The target was a bacterial DUF4351 domain-containing protein.

Target sequence: MPSLAEKLIKQGEKMGEEKGKIEGKQELLIKSLRRKFNITPKEEKTIRSVTDEVKLDAAAEAVLDAKSKDEVLKLLGQ

Starting antibody Fv: VH: EVQLVQSGAEVKKPGASVKVSCKASGYTSDTAIDHWVRQAPGQGLEWIGGIILLIGYPYYRRKFQGRVTMTADTSTSTVYMELSSLRSEDTAVYYCARAVRGRGSKGFPFYYWGQGTLVTVSS VL: DVQVTQSPSSLSASVGDRVTITCRSSQSIRRLSLFTYLSWYLHKPGKAPQLLIYDTSNRASGVPDRFSGSGSGTDFTLTISSLQPEDFATYYCLQSTLLLQTFGQGTKVEIK

Here is the predicted structure of the unmutated complex.
């Protein structure tokens, strides 16, 4: 039987999973853009401010084929 | 043309781990995603997870989260899938597949497949 | 979670028959991604799966033109216009996003 402490940890993990999902997508996008292009700290800060999953998913998919970082970054500003 | 060659069959006891390798040869693309798919006896194909090769980023079906680890070694063009805490229900043929976005495709279809690796979990 | 259901689960047919397999997906995964793609695979015992159709209707290289795909939304169809001896196999649809892959349960096509 899990203890009360173990139950509370599981609840915190569930709430953090939703926030961590967005942060994980932001990290994926930043790592991809760094590897493929040279992005600035300002651009990374912009990416970390985007919480719309639809935009993050679109940008992440686009980066795999993009010819320039601007093709990807414009998907985040819309 | 890409060829995917997997490691050989494994026999494991419940509770153990197995690590299956998938080595790519021939032309490869930086935009590829490698996936692992299994088929248990009498069952259909089941997706386990994938790894985005460009950045080494793994992603797993929720069912396997916590038991599976996928890694890539770019120096040897090899990806690995390790499945822990094995149960008899994990007995299956495990396939690696390489999904690529070719000219004209919108998605990442699974163009290339390894030959399969039989993993048997028994007492 | 996305669920993908193929119909029928199995069928018996003769060489020369027209065969139609349908694939229907639930709606839960489409709310998580802008882009959802559907592909079809052939699988014979002892062999690796083989890509037949990608992006709903495009034949992969080397796939005979008797294979065709169609559909939209949640409903998709694979058609074999004139079944050949080498077409007796199990067929799977796959619904894909970048990060999530869901196979249908398969449709076994057997000799009548």
């Amino acid at each position: 039987m899990p203890s009360l402490a173990e139950k509370l940890i599981k609840q915190g993990e569930k709430m953090g999973e939703e926030k961590g999902k967005i942060e994980g997508k932001q990290e994926l996008l930043i790592k991809s853009l760094r590897r493929k292009f040279n992005i600035t700290p300002k651009e990374e800060k912009t990416i970390r401010s985007v919480t719309d999953e639809v935009k993050l998913d679109a940008a992440a998919e686009a980066v795999l084929d993009a010819k320039s970082k601007d093709e990807v970054l414009k998907l985040l500003g819309q | 043309e890409v060829q995917l060659v997997q490691s050989g069959a494994e026999v494991k006891k419940p509770g153990a781990s197995v690590k299956v390798s998938c080595k790519a040869s021939g032309y490869t693309s930086d935009t590829a995603i490698d996936h692992w798919v299994r088929q248990a006896p009498g069952q259909g194909l089941e997706w386990i997870g994938g790894i985005i090769l460009l950045i080494g980023y793994p992603y797993y079906r929720r069912k396997f989260q916590g038991r599976v680890t996928m890694t890539a070694d770019t120096s040897t063009s090899t990806v690995y899938m390790e499945l822990s805490s094995l149960r008899s229900e994990d007995t299956a043929v495990y396939y690696c597949a390489r999904a690529v976005r070719g000219r004209g495709s919108k998605g990442f279809p699974f163009y290339y497949w390894g030959q399969g690796t039989l993993v048997t979990v028994s007492s | 979670d996305v669920q993908v259901t193929q119909s029928p689960s199995s069928l018996s047919a003769s060489v020369g028959d027209r065969v139609t397999i349908t694939c229907r997906s639930s709606q839960s995964i489409r709310r998580l991604s802008l882009f959802t793609y559907l592909s079809w695979y052939l699988h014979k015992p002892g062999k690796a799966p083989q890509l037949l159709i990608y992006d709903t209707s495009n034949r992969a290289s080397g796939v005979p033109d008797r294979f065709s795909g169609s559909g939209s939304g949640t409903d998709f169809t694979l058609t074999i216009s004139s079944l050949q001896p080498e077409d007796f196999a199990t067929y799977y649809c796959l619904q894909s996003t970048l990060l999530l892959q869901t196979f249908g349960q398969g449709t076994k096509v057997e000799i009548k």

Every structure and binding outcome below was computed, and none rests on an experimental measurement.

## Candidate 1: HC I55L

HC I55, in CDR-H2, had no assignable contacts because the starting design could not be placed reliably on the target. (HC and LC mark the binder's heavy and light chains, each numbered sequentially.) I55L was evaluated for its effect on binding, and the predicted call was neutral. Exchanging one aliphatic side chain for its isomer left the placement unresolved.

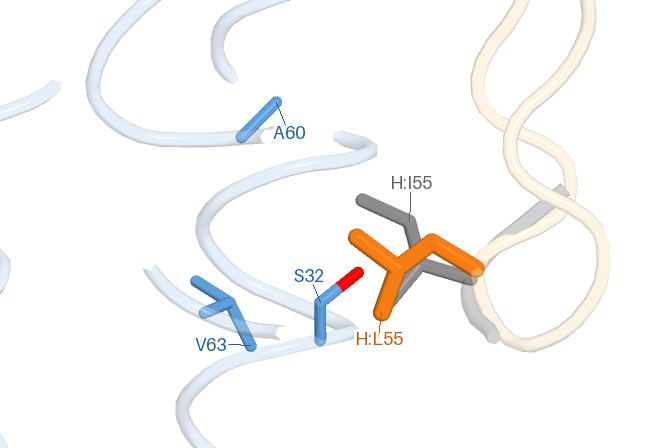
HC I55L near target S32, A60 and V63, with the old binder overlaid on the new pose, the old side chain gray, the new one orange and target residues blue. Throughout, dashed lines are the polar contacts of just the one model drawn; a bond that most other predictions lack is treated as absent in the text.

## Candidate 2: HC Y57F

HC Y57, also in CDR-H2, likewise had no defined partner. The binder with Y57F roughly matched the parent sequence in predicted binding. The phenylalanine lay against target K31, but that contact brought no clear advantage, and the substitution was not kept.

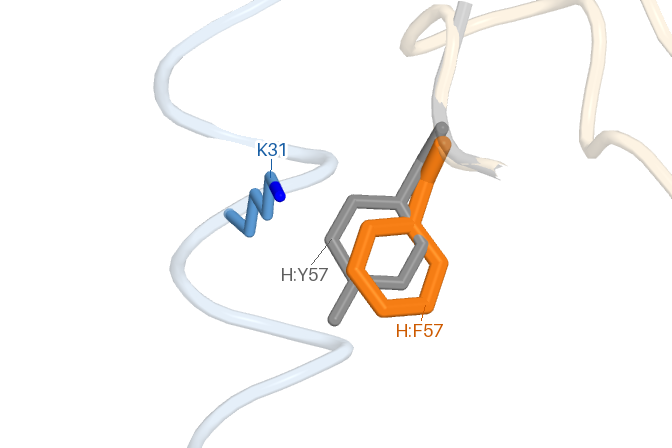
HC Y57F beside target K31, with the old binder overlaid on the new pose.

## Candidate 3: LC L34F

LC L34 sat in CDR-L1, its contacts unknown. With L34F, affinity was expected to stay put. The larger, aromatic side chain produced no settled binding mode, so there was no structural lesson to draw.

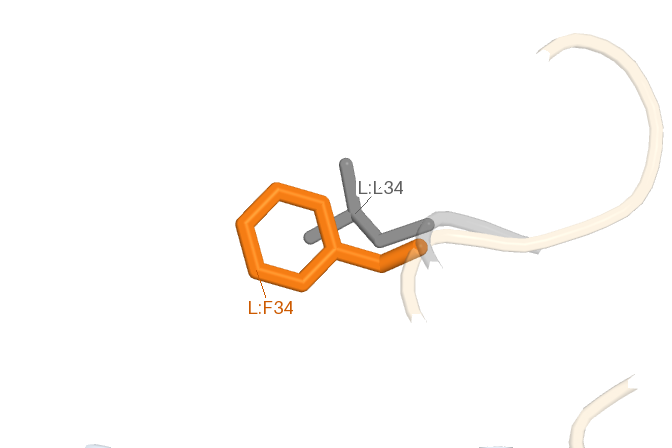
LC L34F, with the old binder overlaid on the new pose and no target residue near enough to draw.

## Candidate 4: LC L98H

LC L98, in CDR-L3, had no reliable contacts either. When L98H was introduced into the parent sequence, modelled binding was essentially unchanged. The binder's position remained uncertain with the more polar histidine, and leucine stayed.

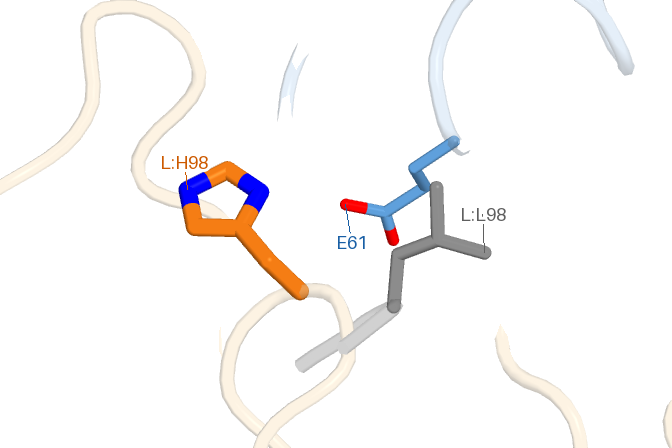
LC L98H near target E61, with the old binder overlaid on the new pose.

## Candidate 5: LC L32R + LC L98Y

This candidate replaced leucines in CDR-L1 and CDR-L3, neither with an established partner. In the prediction, the pair seemed to hurt binding. No dependable pose emerged to explain the loss, and the effects of the new charge and the new ring could not be separated. Both were dropped.

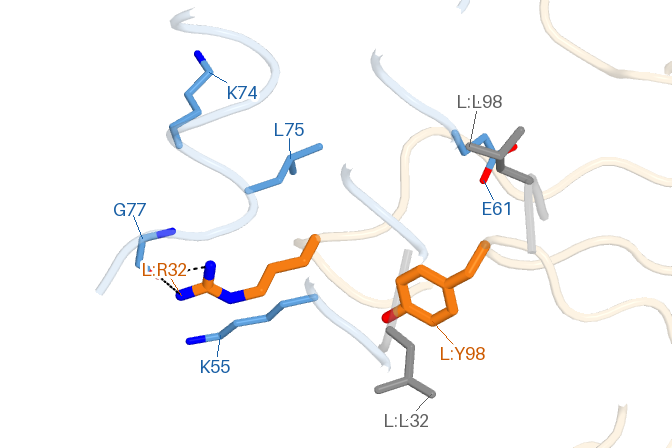
LC L32R + LC L98Y with target K55, E61, K74, L75 and G77, the old binder overlaid on the new pose.

## Candidate 6: HC G56E

HC G56 lay in CDR-H2 of the still unplaced starting design. With G56E applied, predicted binding went up. The glutamate made no consistent target contact, so direct interactions did not explain the gain. Replacing a flexible glycine may have restricted the loop to a more useful shape. G56E entered the parent sequence, whose interface could now be described.

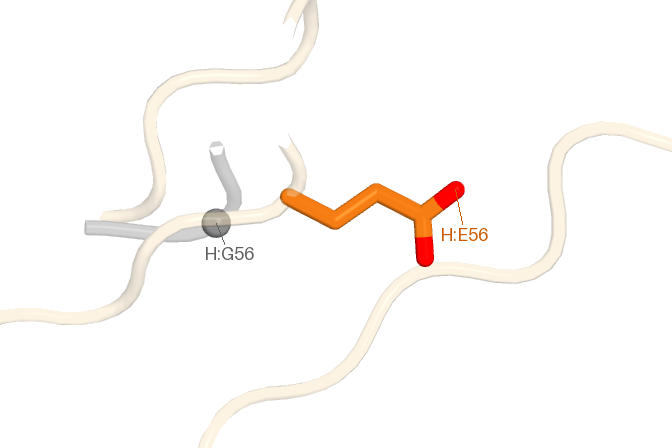
HC G56E, with no target residue near enough to draw.

## Candidate 7: HC I55Y + HC R101E

HC I55 rested against target S32 and R35, while HC R101, in CDR-H3, formed salt bridges with target E61 and D65. The substitutions were evaluated together, and the computed call was strongly unfavorable. The binder lost its defined placement. Glutamate would plausibly be repelled by the acidic patch, and tyrosine might crowd the helix around target S32, but neither was tested alone. The parent sequence stood.

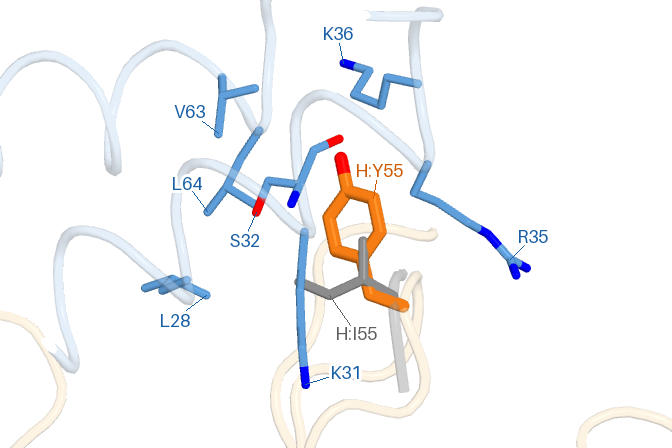
HC I55Y overlaid on the earlier pose, among target L28, K31, S32, R35, K36, V63 and L64.

## Candidate 8: HC R101H

Here only the arginine paired with target E61 and D65 was replaced. The binder with HC R101H was predicted to perform about as well as the parent sequence. Histidine touched and hydrogen-bonded to target D65, while LC Y37 gained packing and a hydrogen bond with target E61. These interactions may have compensated for the lost salt bridges. Arginine was retained.

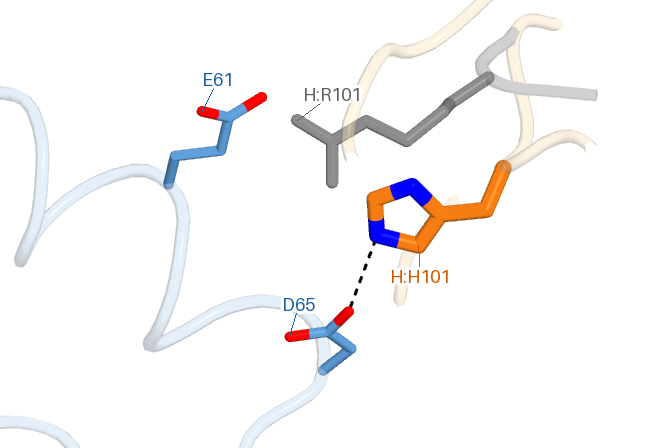
HC R101H beside target E61 and D65.

## Candidate 9: HC I55V

This substitution removed one carbon from the isoleucine that met target S32 and R35. With I55V, the expectation was that affinity would increase. Valine kept those partners and added target K31. Elsewhere, HC Y57 gained a hydrogen bond to the backbone of target G24, and LC Y37 one to target E61. The smaller branched side chain probably let CDR-H2 settle more closely against the helix. I55V was carried forward.

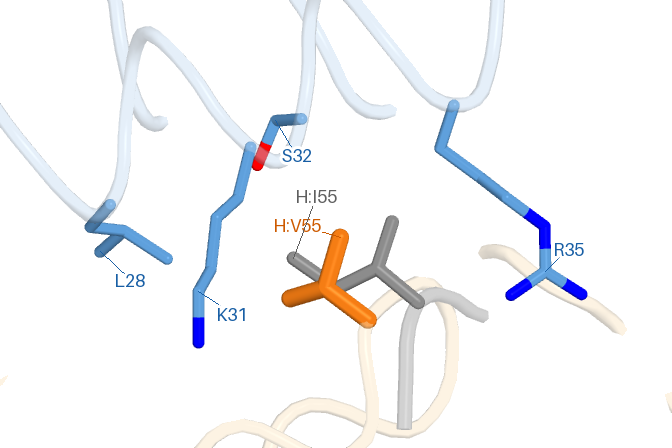
HC I55V among target L28, K31, S32 and R35.

## Candidate 10: HC V55D + LC L98V

HC V55 contacted target K31, S32 and R35, and LC L98 lay over target A60 and E61. When both substitutions were introduced, modelled binding was greatly weakened. No trustworthy pose remained, and the pair was discarded. Despite the basic residues nearby, aspartate may have been costly to bury, and the shorter valine may have left a gap at target A60. Either or both could have been responsible.

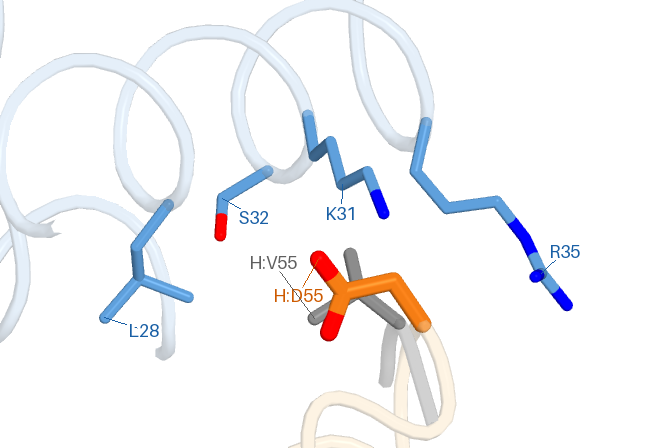
HC V55D overlaid on the earlier pose, near target L28, K31, S32 and R35.

## Candidate 11: HC R101Y

HC R101 leaned on target E61 and was salt-bridged to both E61 and D65. By the computation, R101Y seemed to hurt binding badly. The binder could no longer be placed with confidence, and arginine stayed. Since histidine had been tolerated in an earlier parent sequence, losing the salt bridges was probably not the whole cause. The bulkier tyrosine may have been unable to fit while making replacement hydrogen bonds.

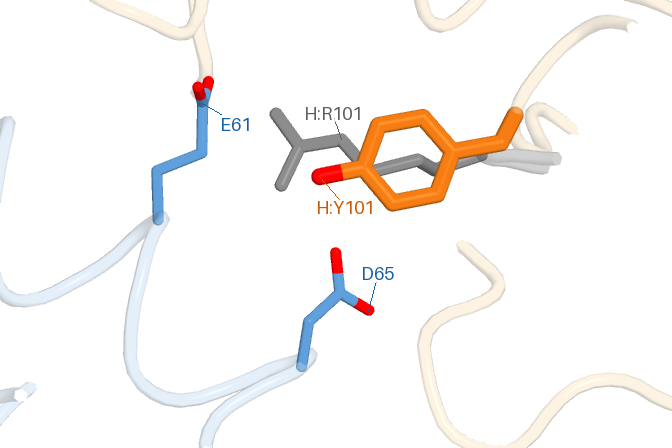
HC R101Y overlaid on the earlier pose, beside target E61 and D65.

## Candidate 12: LC L99F

LC L99, in CDR-L3, sat against target K25 and L28. Once L99F was applied, predicted binding rose. Phenylalanine held those contacts and reached target D57. HC I33 gained packing with target L64, and HC L54 with target S32, although HC V55 left target R35 and HC Y57 lost its hydrogen bond to target G24. The ring likely filled the space between the helices better, shifting the binder as it did so. L99F joined the parent sequence.

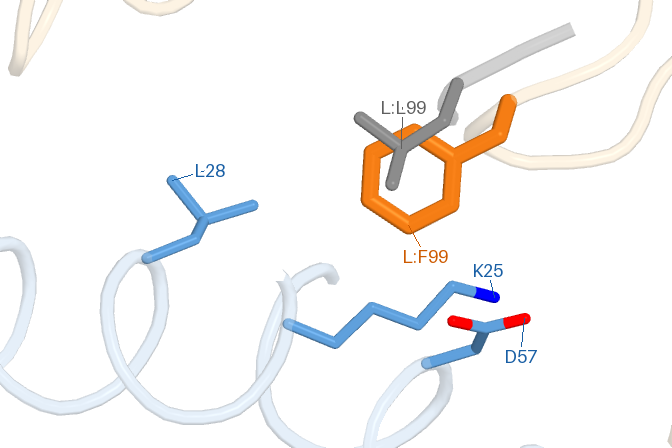
LC L99F with target K25, L28 and D57.

## Candidate 13: HC T31F

HC T31, in CDR-H1, only grazed target L64. T31F was assessed for its effect on binding, and the prediction was unfavorable. Phenylalanine did pack against target L64, and HC R62 gained a salt bridge with target E17. However, HC I33 and HC L54 both lost contact with target L64, and a backbone hydrogen bond between HC L54 and target R35 disappeared. The ring apparently displaced neighbors that served this patch better, and it was not kept.

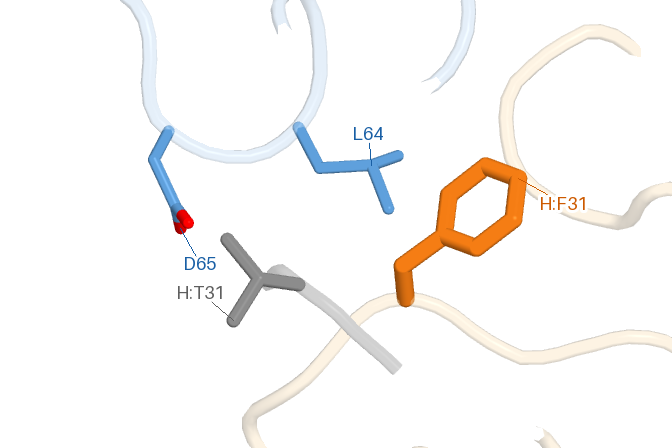
HC T31F beside target L64 and D65.

## Candidate 14: HC T31G + LC F35N

HC T31 made only glancing contact with target L64, while LC F35, in CDR-L1, covered target A58 and E61. The binder with both substitutions was predicted to outbind the parent sequence. Glycine still just brushed target L64, asparagine hydrogen-bonded to target E61, and LC L34 gained contact with target V54. An amide may suit the glutamate better than a phenyl ring does, but the glycine could also have contributed. Both were carried forward.

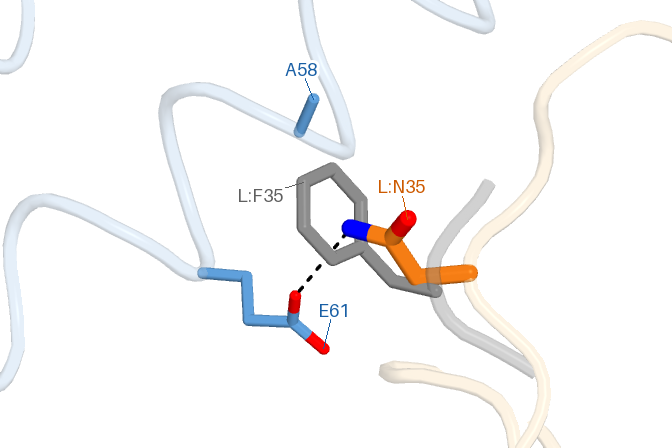
LC F35N beside target A58 and E61.

## Candidate 15: HC Y57F

In the current parent sequence, HC Y57 rested on target L28. With Y57F, affinity was expected to remain about the same. Phenylalanine made the same contact, suggesting that the ring mattered more here than the hydroxyl, in keeping with the neutral result of candidate 2. Tyrosine was retained.

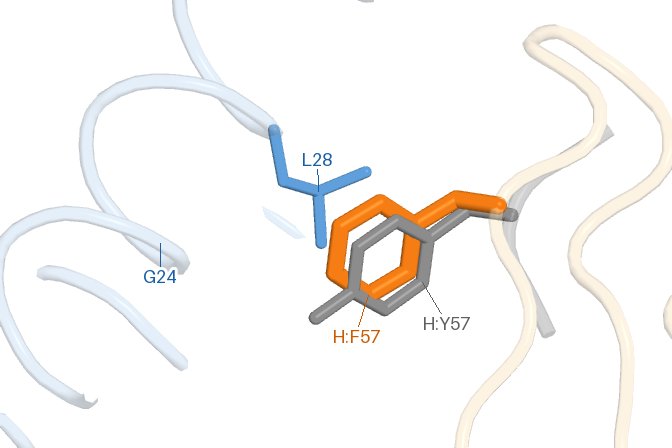
HC Y57F near target G24 and L28.

## The resulting design

Candidate 14 ranked highest, with predicted binding far better than that of the start. It carried HC T31G + HC I55V + HC G56E + LC F35N + LC L99F, and its interface was modelled with confidence.

Final sequence: VH: EVQLVQSGAEVKKPGASVKVSCKASGYTSDGAIDHWVRQAPGQGLEWIGGIILLVEYPYYRRKFQGRVTMTADTSTSTVYMELSSLRSEDTAVYYCARAVRGRGSKGFPFYYWGQGTLVTVSS VL: DVQVTQSPSSLSASVGDRVTITCRSSQSIRRLSLNTYLSWYLHKPGKAPQLLIYDTSNRASGVPDRFSGSGSGTDFTLTISSLQPEDFATYYCLQSTLFLQTFGQGTKVEIK

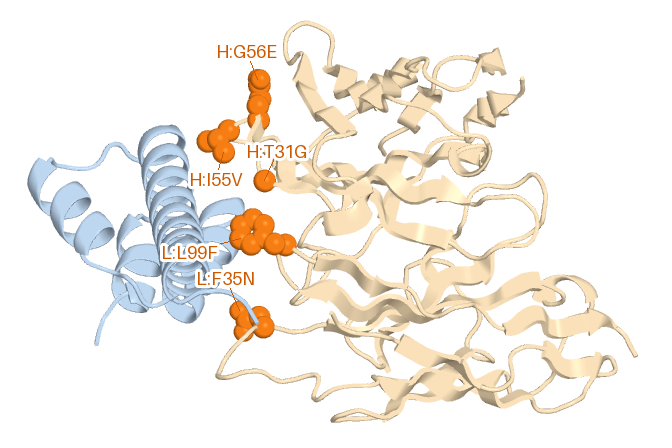
The whole final complex, with the target pale blue, the binder pale orange and side chains that differ from the start as orange spheres.

## What the target asked of a binder

The predictions favored nonpolar packing across the target's helices. Target L28 was covered by HC I52, HC Y57 and LC F99, and target L64 by HC I33, HC L54 and HC F108. HC L54 also spanned target S32, R35 and K36, while HC V55 met target K31, LC L98 met target A60 and E61, and LC L34 met target V54. Compact valine was preferred at HC 55 and phenylalanine at LC 99, and either tyrosine or phenylalanine served at HC 57. Glutamate was favored over glycine at HC 56, despite lacking a steady partner.

At the acidic target residues E61 and D65, the predictions favored positive charge or well-placed hydrogen-bond donors. Arginine filled that role at HC 101, with histidine comparable where tested, and LC N35 and LC Y37 both bonded to target E61. LC N35 was only evaluated alongside HC G31, so the evidence supported them as a pair.

The predictions argued against tyrosine at HC 101 and phenylalanine at HC 31. Acidic residues at HC 55 or HC 101, tyrosine at HC 55, arginine at LC 32, and valine or tyrosine at LC 98 were also suspect, though each appeared only in a paired substitution.